Side chains at the interface of a nanobody and a DinB family protein

A histidine in a loop of the target, a DinB family protein from Bacteroidota, was the landmark of this site, with several side chains of the starting nanobody gathered around it. All structures and binding effects here were inferred by computation, and none was observed experimentally.

Target: MGIKQSFLTEFEKEIASTKKLIACIPNDKWDWKPHEKSMSLGELAKHITELTSWTANITEKDKLNFHTDYAPLTATTAAELLDLLDQYQALCKNALENFDDNRWMENWALTAGDHVIANLPKVVANRFIVNNHIYHHRGQLSVYLRILDVPIPGMYGPSADESKKSL

Starting nanobody: QVQLQESGGGLVQAGGSLRLSCAASGYLPSNTYRGWYRQAPGKEREFVAAIYYEGKTDYADSVKGRFTISRDNAKNTVYLQMNSLKPEDTAVYYCAALPLEDFHLFYWGQGTQVTVSS

The predicted pose of the binder on its target:
């Protein structure tokens, strides 16, 4: 199994799980924070969602420049984020399927104008900046929802809200 | 972790000037990128100005020569001096910080409204 097929398999499974969790977000709690130093629920959800799209840039481009290539999401509802995730799923699946596996060690740069924030092999960028980062924040999102008393789905096994066994 | 608070927005007539301020609270490393972005109704948030670690600055083409970003490290505050304001500068202005060790995670202020009337 080549590296792109491994990422494609991971992407399809993980975006399905991300969508299940995003779908649980109560829109009337969009601005709620667990602590004043924390992201709001909406900010966290938007950050998870926008990171999902970065796989396409990493595979198709040589850099992402925050001055020209970035706009933060303005979504205010879970439904808007789910629509974006559907679009990003199609975009990133196509980008990964068309990617040449020999290019994973080519560099990709994250910049803000002339300032270089990171310059990494594409495989490292897709692993750390995108995938690992999404999973980190997705863990935070499940805790946010638990604090808000929202039932949550299981990610890698059933949650307490899903423990349904025949008795 | 970092809280950013904008001030100095308001209503101004075309050709006028405003000065925006963005104070940071909490820990902000000395090599932190600081910037201003803006969002007009129905548009995406766009880059306006940035000041880098060594004081080098960058500007969007639409504001070059009219806007000046500056920083006061002692007050942990960045400023945006906006001169020769035009109606198309009407937007919510957001200050931003991008700490180097927190890849691509922007800290944003709540925004301040700037309205330029003809």
């Amino acid at each position: 199994m080549g590296i792109k097929q491994s990422f494609l398999t991971e992407f399809e499974k993980e975006i399905a799980s991300t969508k299940k969790l995003i779908a649980c977000i109560p829109n009337d709690k969009w601005d709620w924070k667990p602590h004043e130093k924390s992201m709001s629920l909406g900010e966290l959800a938007k950050h998870i969602t926008e990171l999902t799209s970065w796989t396409a840039n990493i595979t198709e481009k040589d850099k992402l420049n925050f001055h020209t290539d970035y706009a933060p999401l303005t979504a205010t509802t879970a439904a808007e984020l789910l629509d974006l995730l559907d679009q990003y799923q199609a975009l990133c699946k196509n980008a990964l399927e068309n990617f040449d596996d020999n290019r994973w060690m080519e560099n990709w740069a994250l910049t803000a104008g002339d300032h270089v924030i990171a310059n990494l092999p594409k495989v490292v960028a897709n692993r750390f900046i995108v995938n690992n980062h999404i999973y980190h924040h997705r863990g935070q999102l499940s805790v946010y929802l638990r604090i808000l008393d929202v039932p949550i789905p299981g990610m890698y096994g059933p949650s307490a809200d899903e423990s349904k066994k025949s008795l | 972790q970092v809280q950013l608070q904008e001030s100095g927005g308001g209503l101004v007539q075309a050709g006028g000037s405003l000065r925006l301020s963005c104070a940071a609270s909490g820990y902000l490393p000395s090599n932190t990128y600081r910037g201003w972005y803006r969002q007009a109704p129905g548009k995406e948030r766009e880059f306006v100005a940035a000041i880098y670690y060594e004081g080098k600055t960058d500007y969007a083409d639409s504001v070059k020569g009219r806007f000046t970003i500056s920083r006061d490290n002692a007050k942990n505050t960045v400023y945006l001096q906006m001169n020769s304001l035009k109606p198309e500068d009407t937007a919510v202005y957001y200050c931003a910080a991008l700490p180097l060790e927190d890849f691509h995670l922007f800290y944003w202020g709540q925004g301040t409204q700037v309205t330029v009337s003809s």

Numbering runs sequentially along each chain, without an antibody scheme. That histidine, His67, hydrogen-bonded to the binder's Tyr33 and Asp58. The binder's CDR2 met the target stretch from Ala112 to His115, while CDR3 reached Phe66, Ile117 and the helices bearing His47 and His133. Each design below applied swaps to the incumbent, the best binder so far.

In the p.Tyr33Ile and p.His104Ser variant, predicted recognition of the target was far poorer than in the starting nanobody. No reliable pose emerged. Isoleucine in CDR1 could not reproduce the hydrogen bond from Tyr33 to the target's His67, and serine in CDR3 lacked the ring that had met His47 and His133. Either loss could have mattered.

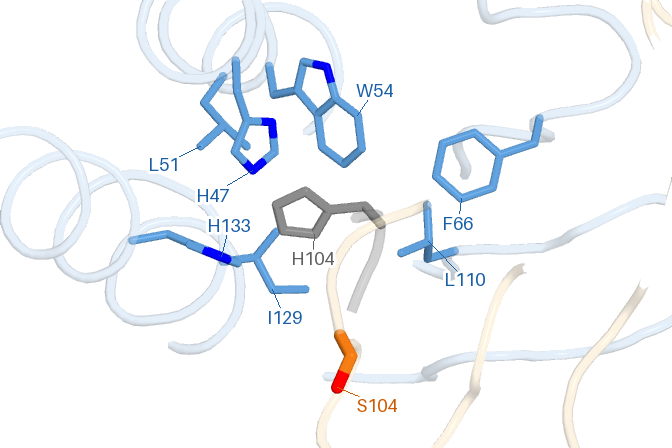
The p.His104Ser swap laid onto the earlier pose near target His47 and His133, with the old side chain gray, the new one orange and target residues blue. Here and below, any dashes link polar atoms that lie close in one sampled model; the text follows the consensus of the predictions, so the two can differ.

With p.Tyr33Glu and p.Leu105Phe, predicted binding went up, and this design became the incumbent. Glu33 kept the hydrogen bond to His67. In CDR3, Leu105 had touched only the target's Met39, whereas phenylalanine settled among His47, Trp54, Phe66, Leu110 and His133. Filling that largely aromatic pocket probably outweighed the binder's His104 losing hold of His133, although neither swap was tested alone.

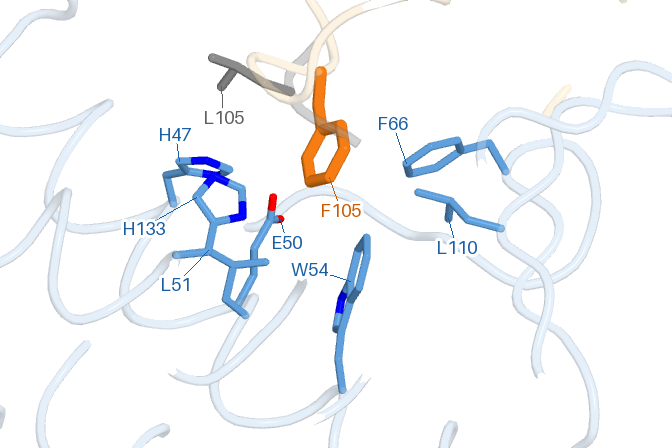
The p.Leu105Phe swap with target His47, Trp54, Phe66, Leu110 and His133.

Binding with p.Leu98Thr and p.Phe105Met was predicted to worsen sharply. Threonine lost the contact that CDR3's Leu98 had made with the target's Phe66, and methionine only grazed His47, Glu50 and Tyr70. A flexible chain seemed a poor substitute for a flat ring, though the shorter, polar threonine may have shared the blame.

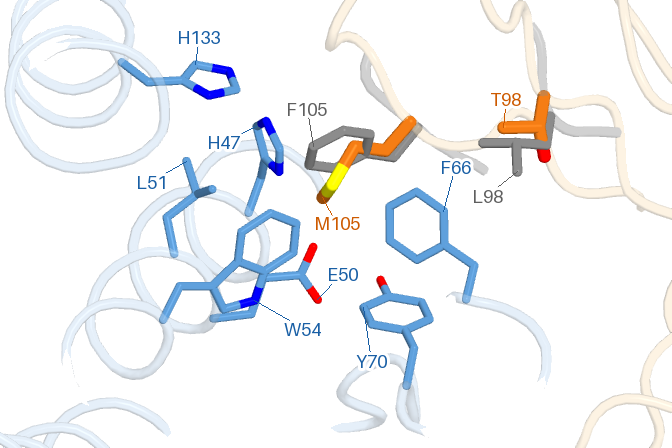
The p.Phe105Met and p.Leu98Thr swaps with target His47, Glu50, Phe66 and Tyr70.

The p.Glu33Leu and p.Phe105Ile variant was dropped, with far weaker predicted binding. The complex could not be modelled with confidence. Leucine offered the target's His67 no polar partner, and branched isoleucine probably could not span the pocket as phenylalanine had.

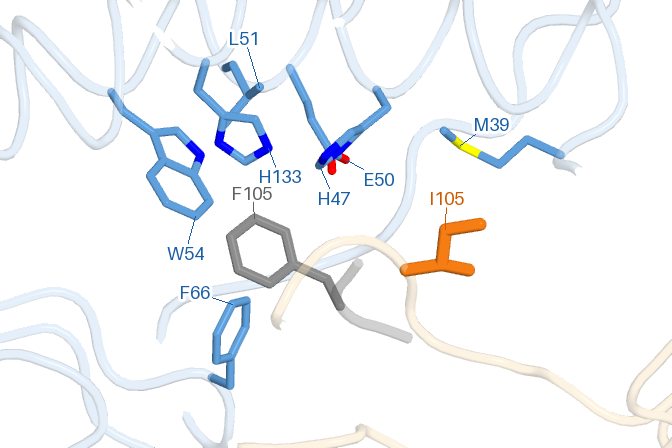
The p.Phe105Ile swap with target His47, Trp54, Phe66 and His133.

In the p.Glu33Leu and p.Asp58Leu variant, modelled recognition was far poorer than in the incumbent. Again there was no dependable pose. Both carboxylates that had hydrogen-bonded to the target's His67 were gone, leaving hydrocarbon where its ring nitrogens had found partners.

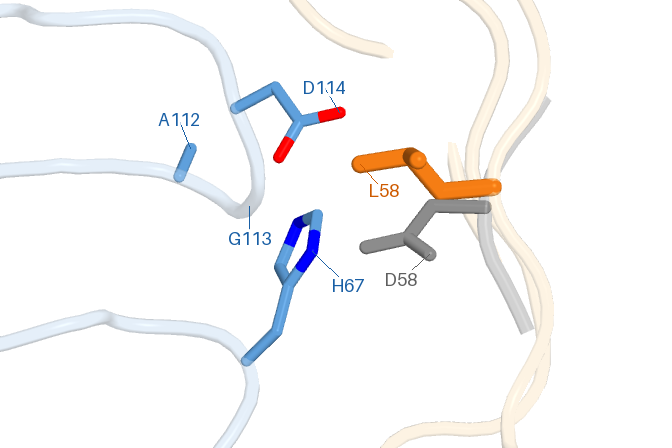
The p.Asp58Leu swap with target His67 and Ala112 to Asp114.

With p.Glu33Leu, p.Asp58Glu and p.Phe105Trp, predicted binding went far down. The placement was uncertain, so whether the bulkier tryptophan could fit remained open. Keeping an acid at binder position 58 did not rescue the design. Every variant with an aliphatic residue at 33 had lost its pose, suggesting a need for hydrogen bonding there, although other swaps always came along.

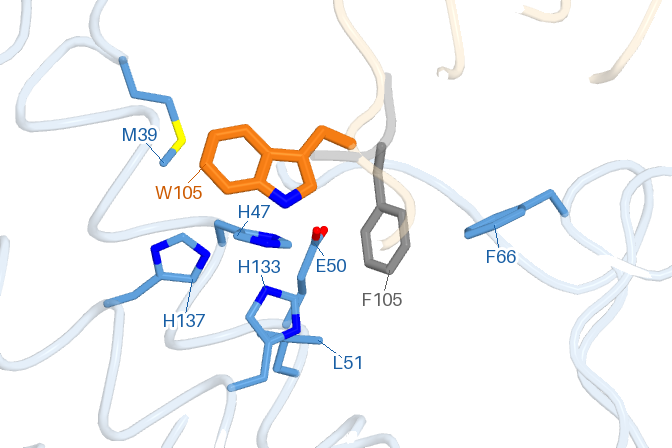
The p.Phe105Trp swap with target Met39, His47, Phe66 and His133.

Binding with p.Tyr52Met and p.Phe103Tyr was predicted to improve, and both swaps entered the incumbent. In CDR2, methionine kept the target's His115 but gave up His67 and a hydrogen bond to the Ala112 backbone. In CDR3, Tyr103 retained Ile117, Phe128 and Ile129, traded Leu110 for Ala118, and hydrogen-bonded through its own backbone to His133. Better seating of this loop may explain the gain, which belonged to the pair.

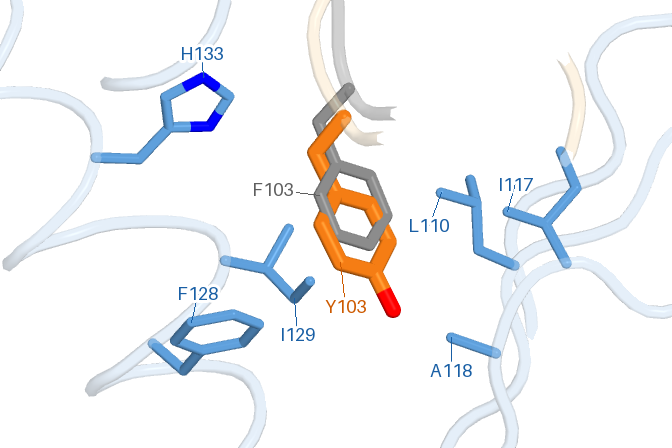
The p.Phe103Tyr swap with target Ile117, Ala118, Phe128, Ile129 and His133.

The p.Met52Thr, p.Asp58Glu and p.Phe106Arg variant was discarded, being predicted to bind much worse. The pose shifted. Thr52 lost the target's His115, while Glu58 still held His67. CDR3's Phe106 had rested against Phe66 and Tyr70, but arginine turned to the target's Lys37 and Ser38 backbone. Those new hydrogen bonds apparently did not repay the lost packing.

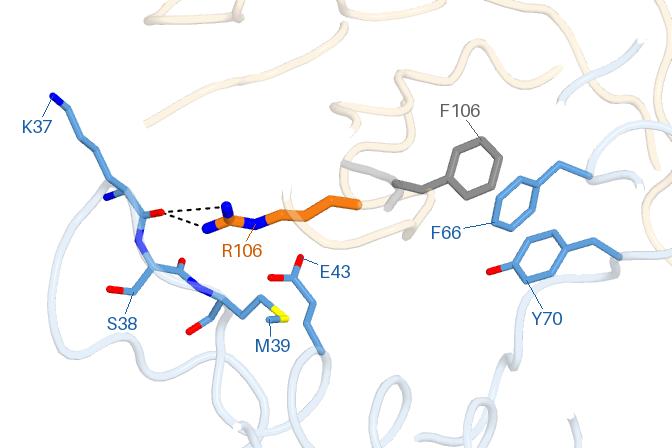
The p.Phe106Arg swap with target Lys37, Ser38, Phe66 and Tyr70.

In the p.Asp58Glu and p.Phe106Arg variant, computed recognition was much poorer than in the incumbent. Arg106 stayed against the target's Phe66 and Tyr70, but Glu58 left His67 and bonded to the Asp114 backbone, bringing like charges together. The pose moved, the binder's Lys56 lost its salt bridge to Asp114, and framework residues Glu44 and Arg45 came off the target's Ala71 and Pro72.

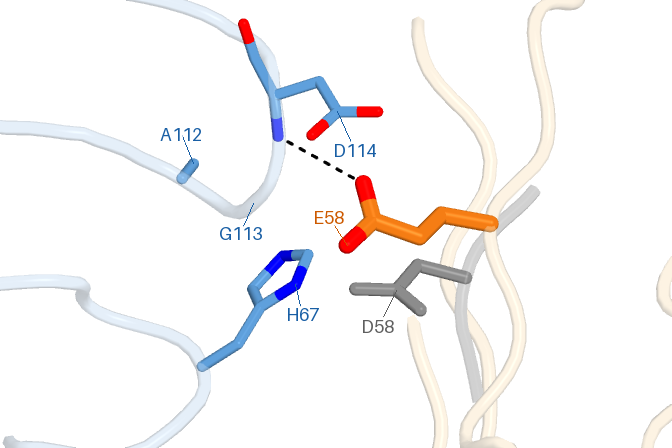
The p.Asp58Glu swap with target His67, Gly113 and Asp114.

With p.Asp58Pro and p.Leu98Pro, predicted binding fell steeply. Pro58 merely brushed the target's His67, and Pro98 kept only a faint touch on Phe66 and Ala112. As the pose shifted, the binder's Leu100 and Tyr103 both left Ile117. Proline restricts the backbone, so distorted loops may have compounded the direct losses.

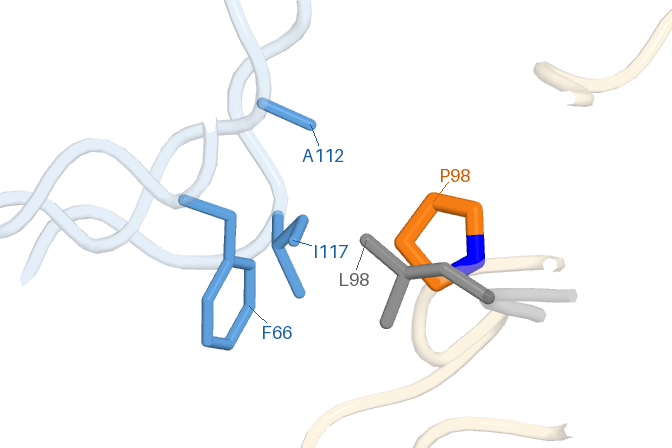
The p.Leu98Pro swap with target Phe66, Ala112 and Ile117.

Binding with p.Asp58Glu, p.Glu101Asp and p.Phe106Arg was expected to worsen greatly. CDR3 position 101 made no lasting target contact with either acid. Arg106 remained by the target's Phe66 and Tyr70, and Glu58 again sat near the like charge of Asp114. In the shifted pose, the binder's Tyr103 lost Phe128 and its bond to His133.

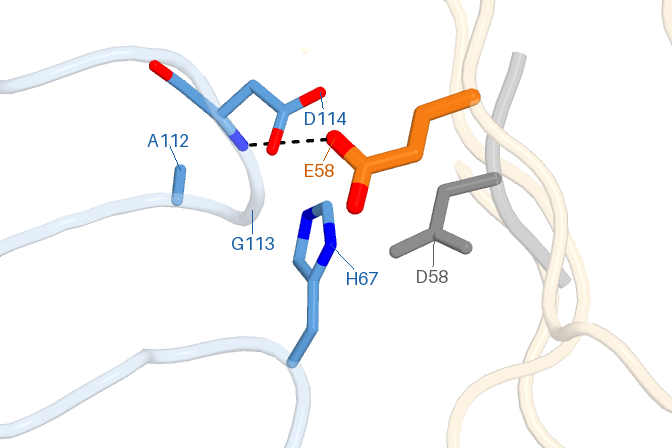
The p.Asp58Glu swap beside target His67 and Ala112 to Asp114.

The p.Leu98Val and p.Tyr103His variant was set aside, with weaker predicted binding, though the drop was less severe than earlier ones. Neither new residue touched the target consistently. Valine was probably too short to reach Phe66, and the smaller, more polar histidine seemed ill suited to the greasy patch of Ile117, Phe128 and Ile129.

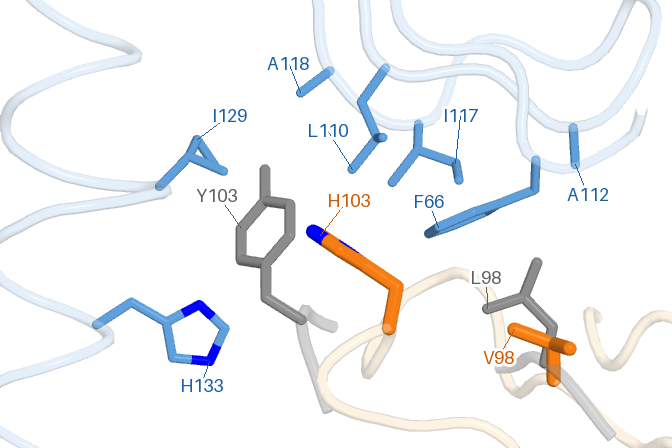
The p.Tyr103His and p.Leu98Val swaps with target Phe66, Ile117, Ala118 and Ile129.

In the p.Ser30Lys and p.Phe106Arg variant, predicted recognition was far below the incumbent's. CDR1 position 30 had no stable contact before or after, making arginine the likelier cause. It kept the target's Tyr70 but lost Phe66, and the disturbance spread along CDR3: Tyr103 lost its bond to His133, and Phe105 left His47.

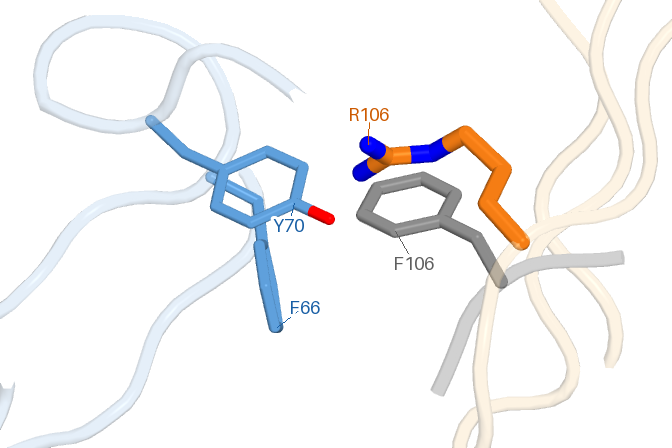
The p.Phe106Arg swap with target Phe66 and Tyr70.

With p.Asn31Ile, p.Asp58Tyr and p.His104Asn, predicted binding rose, and all three swaps passed into the incumbent. Tyr58 gave up the aspartate's hydrogen bond to the target's His67, but lay against His67 and Gly113 and bonded to the Asp114 backbone. A neutral ring could plausibly bridge these loops without repelling that acid. Nearby, the binder's Met52 gained Ala112 and Tyr53 gained His115. Position 31 stayed out of steady contact, and Asn104 only skimmed Met39, His47 and His137, where histidine had rested on Met39. The contacts pointed to Tyr58, but no variant isolated it.

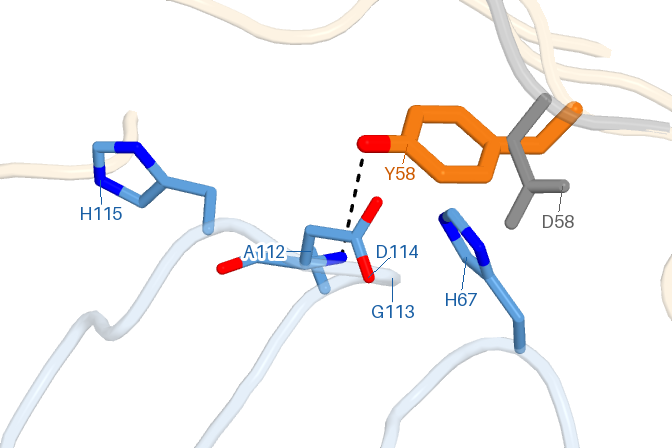
The p.Asp58Tyr swap with target His67 and Ala112 to His115.

Binding with p.Asn104His and p.Phe106Arg was predicted to worsen considerably. The new contacts looked attractive: His104 met the target's His47 and His137, and Arg106 formed a salt bridge with Glu50 while staying against Phe66 and Tyr70. However, the binder's Phe105 lost His47 and Trp54, and Tyr103 lost its bond to His133. Unseating those neighbours probably cost more than the salt bridge returned.

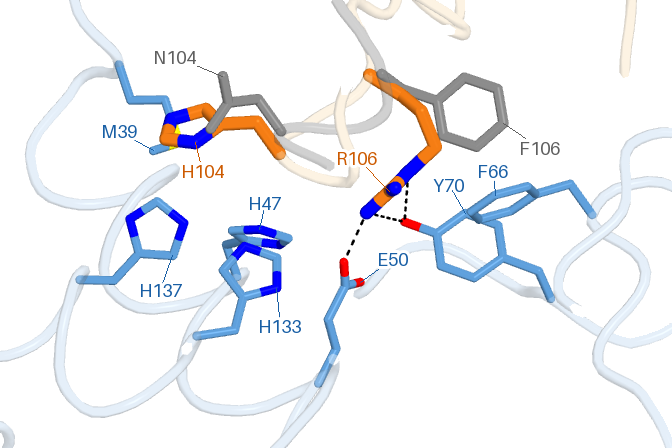
The p.Phe106Arg and p.Asn104His swaps with target His47, Glu50, Phe66, Tyr70 and His137.

The p.Tyr58Glu and p.Phe106Arg variant was rejected, its modelled binding being far weaker. Glu58 hydrogen-bonded to the target's His67 but gave up Gly113 and the Asp114 backbone, and sat close to that residue's negative charge. Arg106 lost Tyr70, while the binder's Phe105 slipped from Trp54 and Phe66 toward Met39.

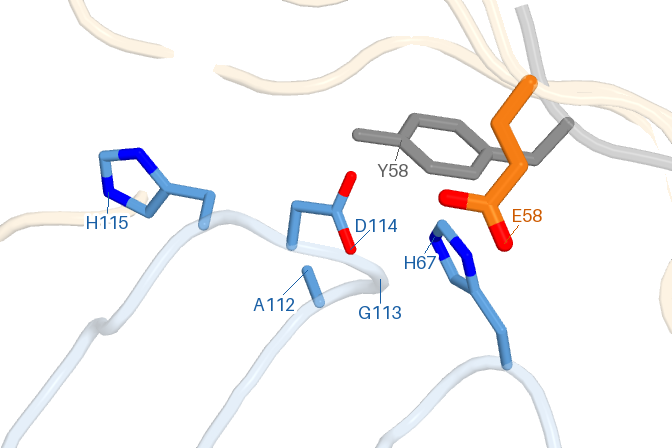
The p.Tyr58Glu swap with target His67, Gly113 and Asp114.

The best design overall carried p.Asn31Ile, p.Tyr33Glu, p.Tyr52Met, p.Asp58Tyr, p.Phe103Tyr, p.His104Asn and p.Leu105Phe. It was predicted to bind far better than the starting nanobody, with a confidently modelled interface.

Final nanobody: QVQLQESGGGLVQAGGSLRLSCAASGYLPSITERGWYRQAPGKEREFVAAIMYEGKTYYADSVKGRFTISRDNAKNTVYLQMNSLKPEDTAVYYCAALPLEDYNFFYWGQGTQVTVSS

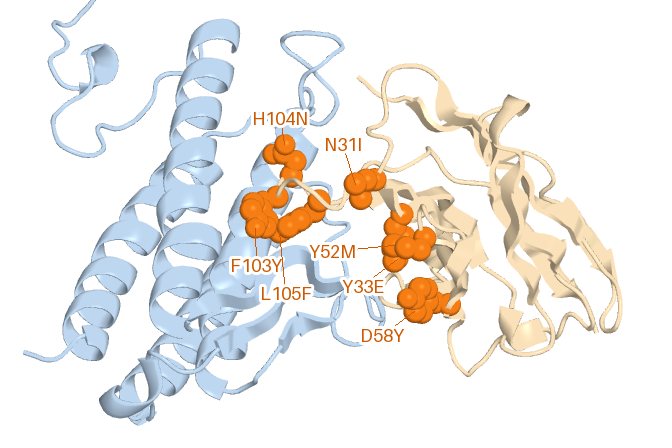
The whole final complex, with the target pale blue, the binder pale orange and side chains that differ from the start as orange spheres.

For this target, the predictions favored a hydrophobic CDR3: Phe105 in the pocket lined by the target's His47, Leu51, Trp54, Phe66, Leu110 and His133, Tyr103 on the Ile117, Phe128 and Ile129 patch, and Phe106 against Phe66 and Tyr70. The binder's Leu98 and Leu100 supported these rings, while position 104 needed little contact. Around the target's His67, they favored a hydrogen-bonding residue at binder position 33 and a neutral aromatic at 58, with Met52 against His115 and Lys56 paired with Asp114. Framework contacts along the target's Ala71, Pro72 and Thr74 completed the interface.

The predictions disfavored aliphatic residues at binder position 33, glutamate, leucine or proline at 58, smaller residues at 98, histidine at 103, replacements for Phe105, and arginine at 106. All these swaps came in combinations, so the individual lessons remain inferences.